A nanobody against a globin domain from Planctomycetota

The surface covered by the nanobody on its target, a globin domain-containing protein from Planctomycetota, consists of a helical face rich in acidic residues and a neighbouring strand near the C-terminus. All complexes described here are models, and every binding outcome is predicted from them rather than measured.

Target sequence: MSPNEIELVQASWRHASPIADTVVRLFYRRLFERAPEVRERFHTSMSEQGDHLIGAVEELLSRLDQGDAVSGMVLSEQSFADRGEEVADAWLWALEQEIGRCASEGARNAWRRAIQSDAGVAFKLVALGEVELVGA

Starting nanobody sequence: QVQLVESGGGLVQAGGSLRLSCAASGSFFSFSRMGWYRQAPGKQRELVAAIFSSGVVRYADSVKGRFTISRDNAKNTVYLQMNSLKPGDTAVYYCNLKNFLGPLVYDYWGQGTQVTVSS

Predicted starting complex, target first:
């Protein structure tokens, strides 16, 4: 991704982050509307899942500058071929509801590219309920 | 790897204030979330407030406008300023740190500090 595309993603998150709770609730509402079978994957509270998703967004934004994916991560063989676009669509829909017309076409394209890149693998995993609590 | 030590709990009258502190020691990944959960007897543990290393904050609806979370990254310490306390805020308050490594979440808890709000 270009430096300008990275800045568009980071700027839109700076606008959305003060209302991250609302963005996450809208994201999951949309995701479950579009892919209802995904709901069955979640066994923790959706408030707690929202915290994990915010953490994954912060990790994604940090890695965009470096161009690196989260290396060595093992994907579930069932996990993601058909779901990455649904995750991106629901995320963009939620952002558009909360930051509205401030989300330019350029920002939307940059977000989709980020989520679908190697840097976005962790975000998609977390979004789809592939979270493992270590030391709980 | 990570130890969390809470302080600042105690007994206070309704309408009063308390400031909780939690110091973390050990090594962390770059992306962490620190925060406070609380648990009253017979109830499930619930999120009160959280702050990410980036400065992004989250609050439970029941504490918005009354509680403020802050973080000193140099000291690895999180603070919870609790104002306008109500008897319903009575609980054990637990410090929490989450480290994120993709889908793995490393979860650390303090021992808890009692907060009691009398009417």

Numbering is sequential along each chain and follows no antibody scheme. At the start, the binder's CDR1 and CDR2 lie against the helices, while CDR3 extends from target H52 to the strand at E132–V134. Mutations are always in the binder, and each candidate is compared with its parent, the best design so far.

1. Our calculations indicate that R58K with P103V favors complex formation. In CDR2, lysine keeps the salt bridges to target D21 and D51, although arginine's contacts with S47 and I54 are lost. In CDR3, valine retains the backbone hydrogen bond to target E132 and the packing on L125, and touches E130 in place of M73. Binder G102 gains a backbone hydrogen bond to target H52. Neither mutation can be credited alone, and the pair becomes the parent.

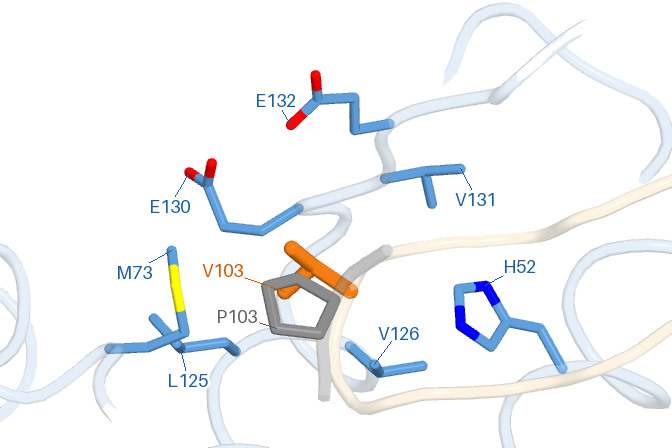
P103V near target M73, L125, E130 and E132, with the old side chain gray, the new one orange and target residues blue. Dashes in these pictures mark polar contacts in a single prediction; the text follows the consensus of the predictions, so the two can differ.

2. When R33S and L104E are introduced, predicted binding declines sharply. Serine in CDR1 gives up the salt bridge to target D51 and finds no lasting replacement. Glutamate in CDR3 still rests on target V134, but brings a negative charge close to E132. Both changes plausibly worsen the electrostatic match to an acidic surface.

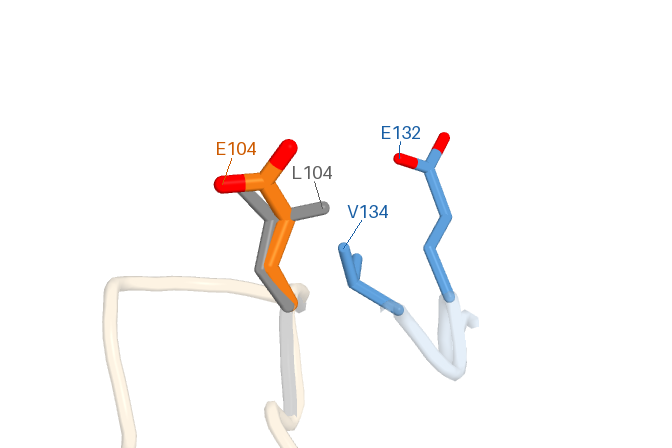
L104E beside target E132 and V134.

3. According to the prediction, the F100S/V105Q variant binds far worse than the parent. No reliable complex emerges, so only the old contacts are informative. F100 covers target H52 and G55, while V105 sits against H52 and L133 and forms backbone hydrogen bonds with E132 and V134. Polar replacements probably strip CDR3 of the packing that holds it between helix and strand.

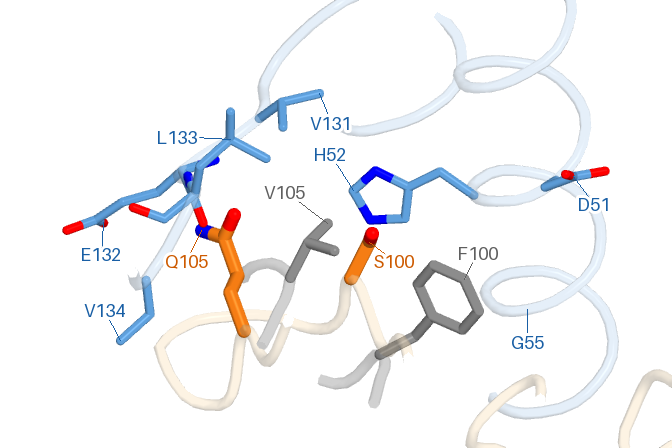
V105Q and F100S laid onto the parent's pose, near target H52, G55, L133 and V134.

4. Introduce V103L and the result is a decline in predicted binding. Leucine makes the same contacts as valine with target L125, E130 and E132. Elsewhere, binder G102 loses its hydrogen bond to target H52, and binder S54 its packing on target E58. The longer side chain may fit less comfortably and disturb the loop.

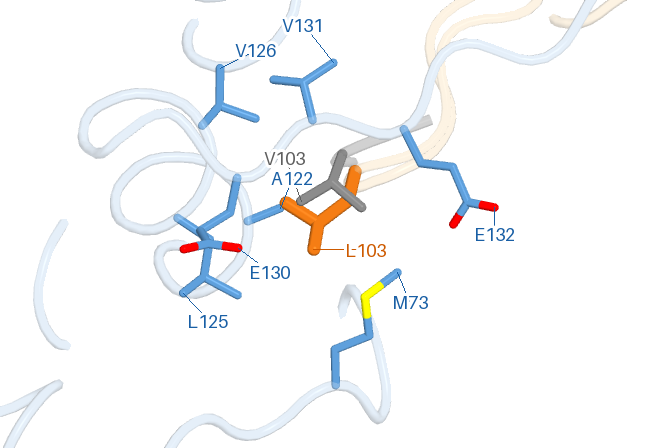
V103L among target L125, V126, E130 and E132.

5. The calculations indicate that R33K with V103P is neutral toward complex formation. Lysine preserves the salt bridge to target D51, suggesting that either basic residue can serve. Proline returns to target M73 and L125 and keeps the backbone bond to E132. Valine thus shows no clear advantage over proline in this context, and the parent is retained.

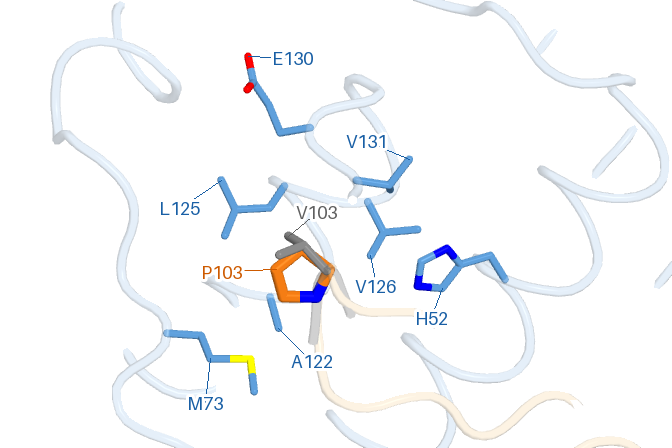
V103P near target M73, L125 and E130.

6. When V56I and F100Y enter the parent, modelled binding improves. Isoleucine, larger by one carbon, extends the CDR2 contact from target S17 to A20. Tyrosine occupies the same place as phenylalanine over target H52 and G55, and binder D107 comes to rest against target L133. The wider packing at position 56 is a plausible contributor, although it is not isolated. Both mutations are carried forward.

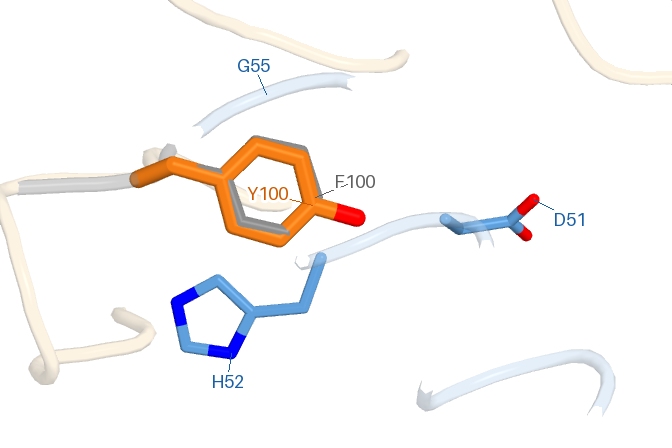
F100Y beside target D51, H52 and G55.

7. The Y100F/L104I variant is predicted to bind much as the parent does. Phenylalanine covers target H52 and G55 and also touches D51, while isoleucine keeps the contact with E132 but leaves V134. The tyrosine hydroxyl therefore appears dispensable, which points tentatively to I56 as the source of the preceding gain. The parent is unchanged.

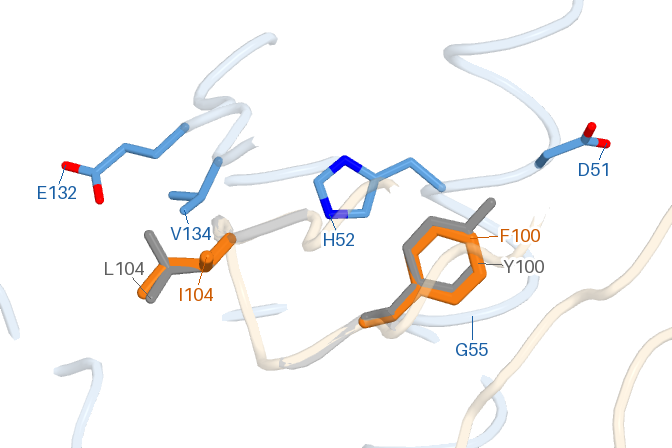
Y100F and L104I with target D51, H52, G55, E132 and V134.

8. Introducing I56Q and K58D gives a steep decline in computed binding, and the model cannot place the binder with confidence. In the parent, I56 lies on target S17 and A20, and K58 pairs with D21 and D51 while hydrogen bonding to S47. Aspartate would turn those ionic attractions into repulsions, a likely cause, though the polar glutamine may add to the loss.

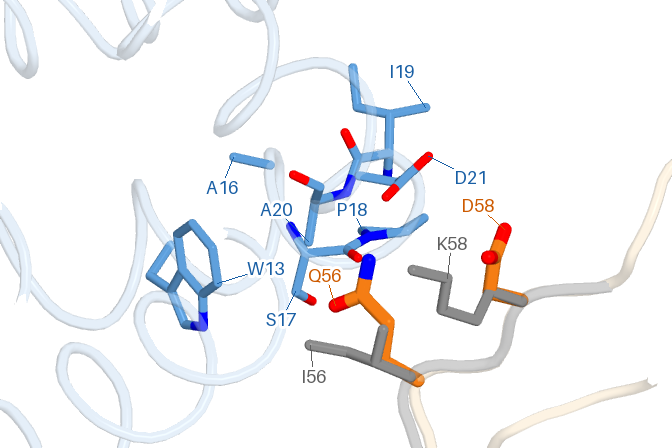
I56Q and K58D laid onto the parent's pose, near target S17, A20 and D21.

9. Our calculations indicate that Y100E with L104A strongly disfavors complex formation. Glutamate only grazes the patch around target H52 and G55 that the ring covered, and alanine scarcely reaches E132 and V134. Binder G102 also loses its bond to target H52. Exchanging a flat ring for a carboxylate near target D51 is probably costly, although the alanine's share is unresolved.

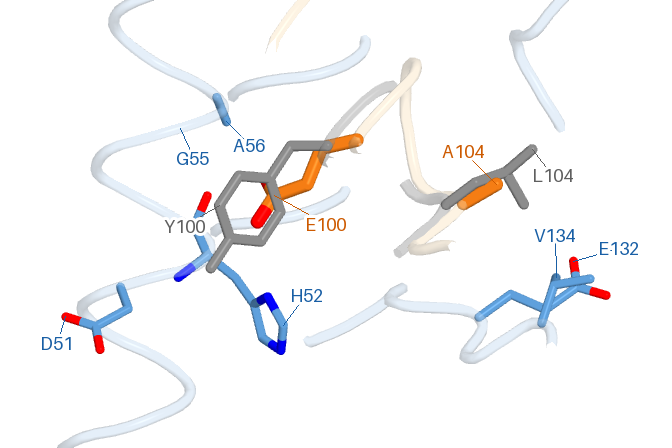
Y100E and L104A with target D51, H52, G55, E132 and V134.

10. With V103S and V105S in place, predicted binding falls steeply and no dependable binding geometry is found. The parent's valines flank the stretch of CDR3 that pairs with the target strand, V103 against target G72, L125 and E130, and V105 against H52 and L133. Serine could make the same backbone bonds, so the loss suggests that these need support from nonpolar, strand-favoring side chains.

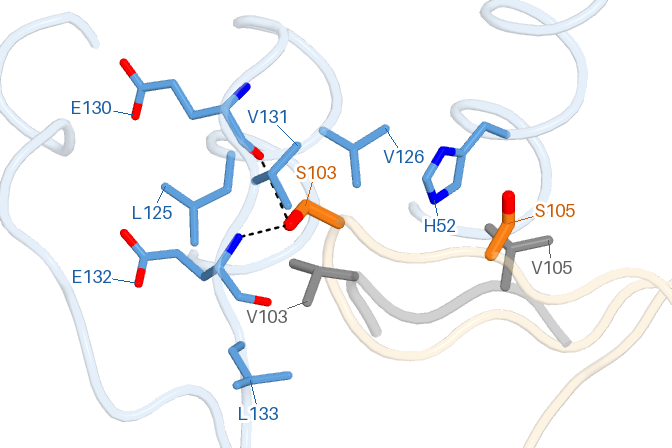
V103S and V105S near target H52, L125, E130 and L133.

11. According to the prediction, the R33L/Y106D variant binds much worse than the parent. Leucine cannot form the salt bridge to target D51, and aspartate retains little of the tyrosine's contact with V134. The binder shifts on the surface, and its K58, L104 and D107 lose contacts with target S47, V134 and L133, respectively. Weakening both the helical and strand attachments may explain the movement.

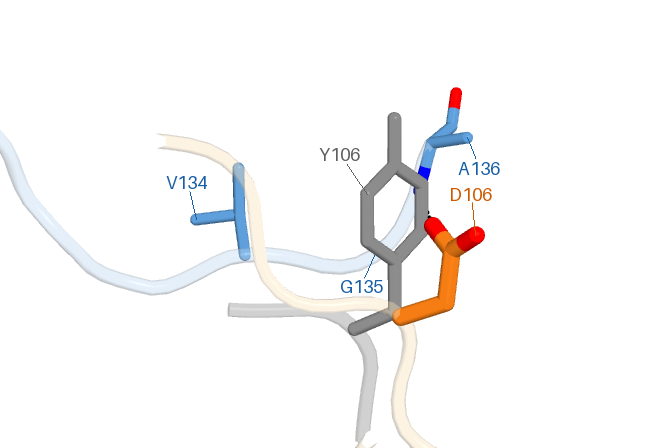
Y106D beside target V134, G135 and A136.

12. Introduce Y100D and L104V, and modelled binding declines. Aspartate touches target G55 but no longer H52, and valine keeps V134 but leaves E132. Binder R33 abandons its salt bridge with target D51 and turns to H52, which binder G102 and V105 no longer contact. Loss of the ring seems to reorganize this region, though the contacts do not explain why the penalty is milder than in candidate 9.

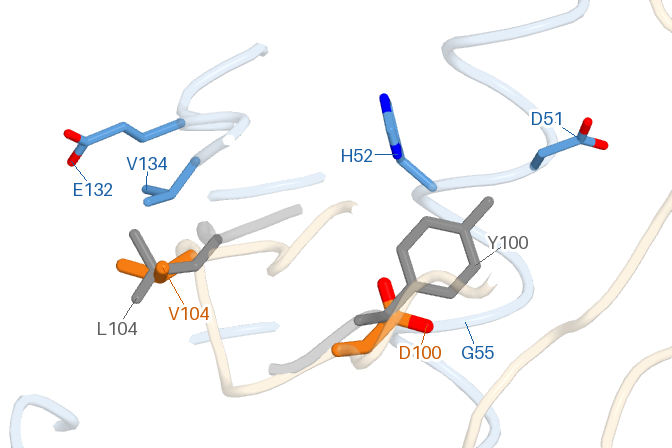
Y100D and L104V with target D51, H52, G55, E132 and V134.

13. The calculations indicate that K58D with V105N heavily disfavors complex formation, and the binder's placement is again uncertain. Aspartate would face target D21 and D51, while asparagine would put a polar amide where valine meets H52 and L133. Both positions have been altered in other strongly disfavored pairs, so either mutation could be responsible.

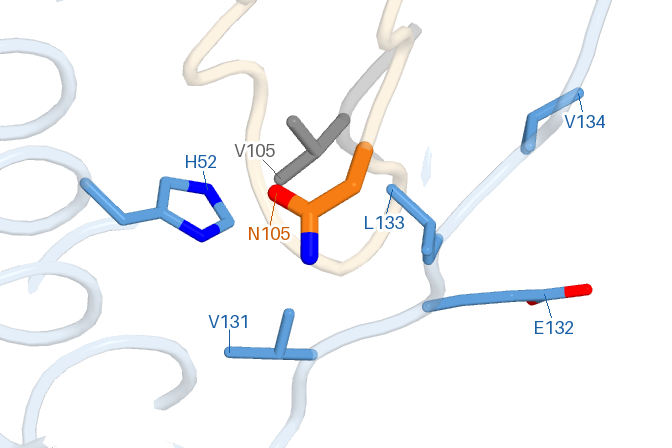
V105N laid onto the parent's pose, near target H52, E132, L133 and V134.

14. When F31D and V103A are introduced, predicted binding weakens. F31 in CDR1 lies across target E58, E59 and S62, whereas aspartate makes no persistent contact and is presumably ill suited to the glutamates. Alanine keeps target L125 and the backbone bond to E132, but no longer reaches G72 or E130. The loss may be shared between the two sites.

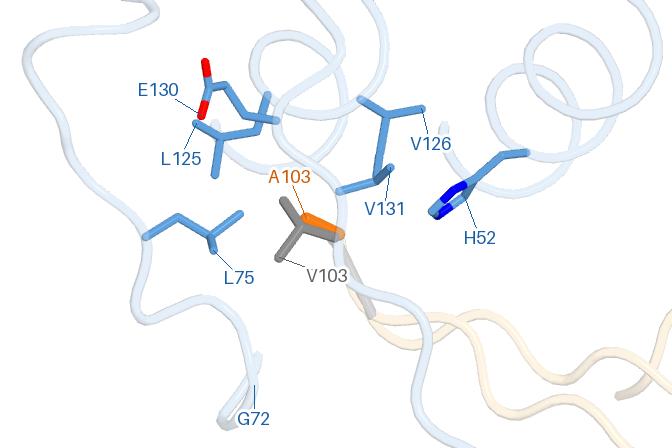
V103A near target G72, L125 and E130.

15. The K58R/L104S variant is predicted to bind about as well as the parent. Arginine reproduces the lysine's interactions with target D21, D51 and S47, so charge seems to matter more than the choice of basic residue. Serine replaces leucine's packing on target E132 and V134 with a hydrogen bond to E132, suggesting that position 104 need not be hydrophobic. Neither mutation is kept.

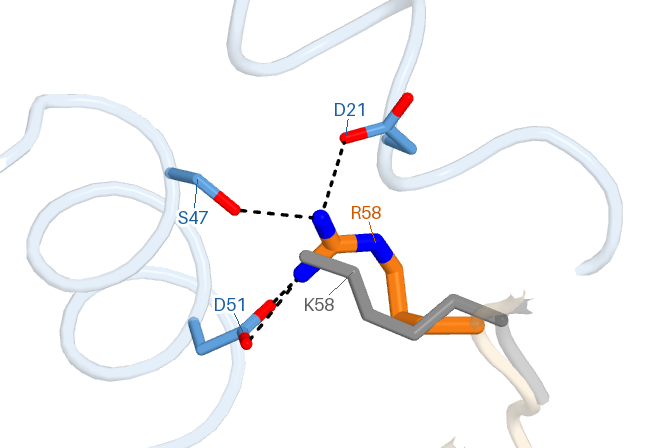
K58R with target D21, S47 and D51.

16. Introducing S53A produces no appreciable shift in computed binding. Neither serine nor alanine at this CDR2 position makes a sustained contact with the target. Binder D107 leaves target L133 without evident cost, which suggests that this contact contributes little. The parent stays the same.

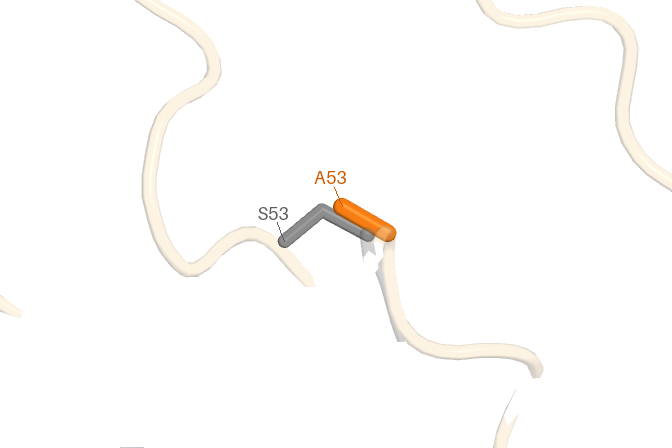
S53A, with no target residue close enough to be drawn.

17. Our calculations indicate that L101S with Y108F is essentially neutral toward complex formation. L101 only brushes target E59, R63 and S71, and serine keeps a slight contact with E59. Phenylalanine loses the tyrosine's packing on target A136. Both CDR3 side chains appear peripheral, and the mutations are not carried forward.

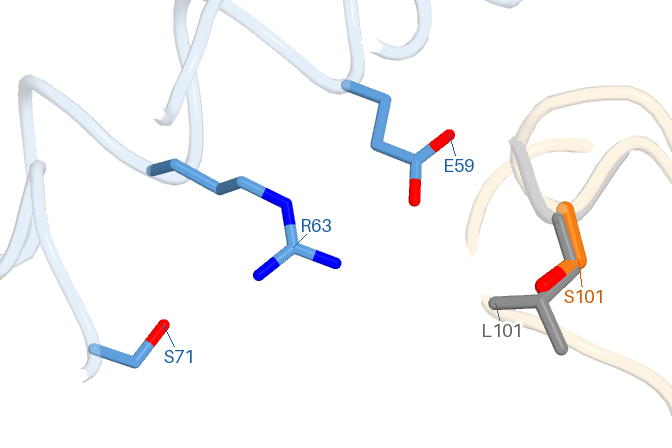
L101S near target E59, R63 and S71.

18. When N99R is introduced, predicted binding improves. Neither asparagine nor arginine at this CDR3 position holds a steady contact with the target, although the adjacent binder Y100 gains packing on target D51. The contacts offer little explanation. Long-range attraction to the acidic surface or an effect on loop shape is possible. The mutation is retained.

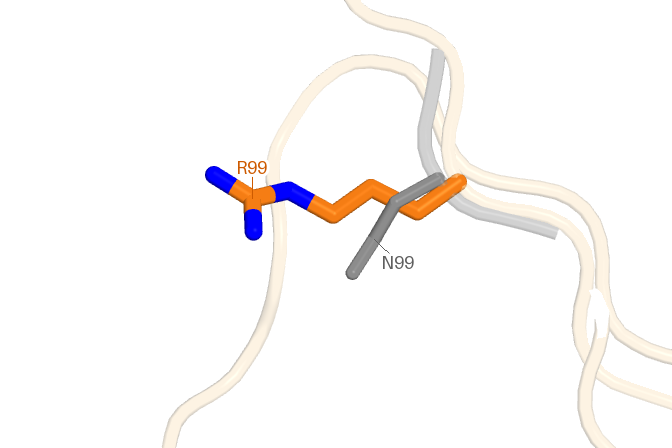
N99R, with no target residue close enough to be drawn.

Candidate 18 is the best design overall and carries V56I, R58K, N99R, F100Y and P103V. It is predicted to bind far better than the starting nanobody, and its interface is modelled with confidence.

Final nanobody sequence: QVQLVESGGGLVQAGGSLRLSCAASGSFFSFSRMGWYRQAPGKQRELVAAIFSSGIVKYADSVKGRFTISRDNAKNTVYLQMNSLKPGDTAVYYCNLKRYLGVLVYDYWGQGTQVTVSS

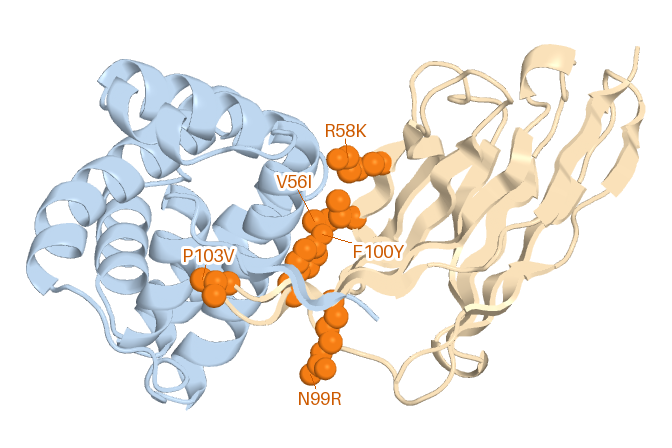
The final complex, with the target pale blue, the binder pale orange and side chains that differ from the start shown as orange spheres.

On the helical face, the predictions favor lysine or arginine at binder position 33, opposite target D51, and at position 58, between target D21 and D51. They also favor an aromatic ring, tyrosine or phenylalanine, at position 100 over target H52 and G55. The best design adds isoleucine at 56 against target S17 and A20, keeps F31 over target E58, E59 and S62, and carries arginine at 99, whose predicted benefit appears indirect.

Along the target strand, the predictions favor a CDR3 that pairs its backbone with E132 and V134. This pairing is supported by valine or proline at binder position 103 against target L125, valine at 105 against target H52 and L133, and tyrosine at 106 on target V134. Position 104 accepts leucine, isoleucine or serine, and positions 53, 101 and 108 tolerate the changes tried.

The predictions argue against removing the positive charge at 33 or 58, enlarging 103 to leucine, and placing polar residues at 105. They also argue against new acidic side chains at the interface, since every candidate with one at 31, 58, 100, 104 or 106 is predicted to bind worse. Most of these preferences come from paired mutations, so the weight of any single position remains an inference.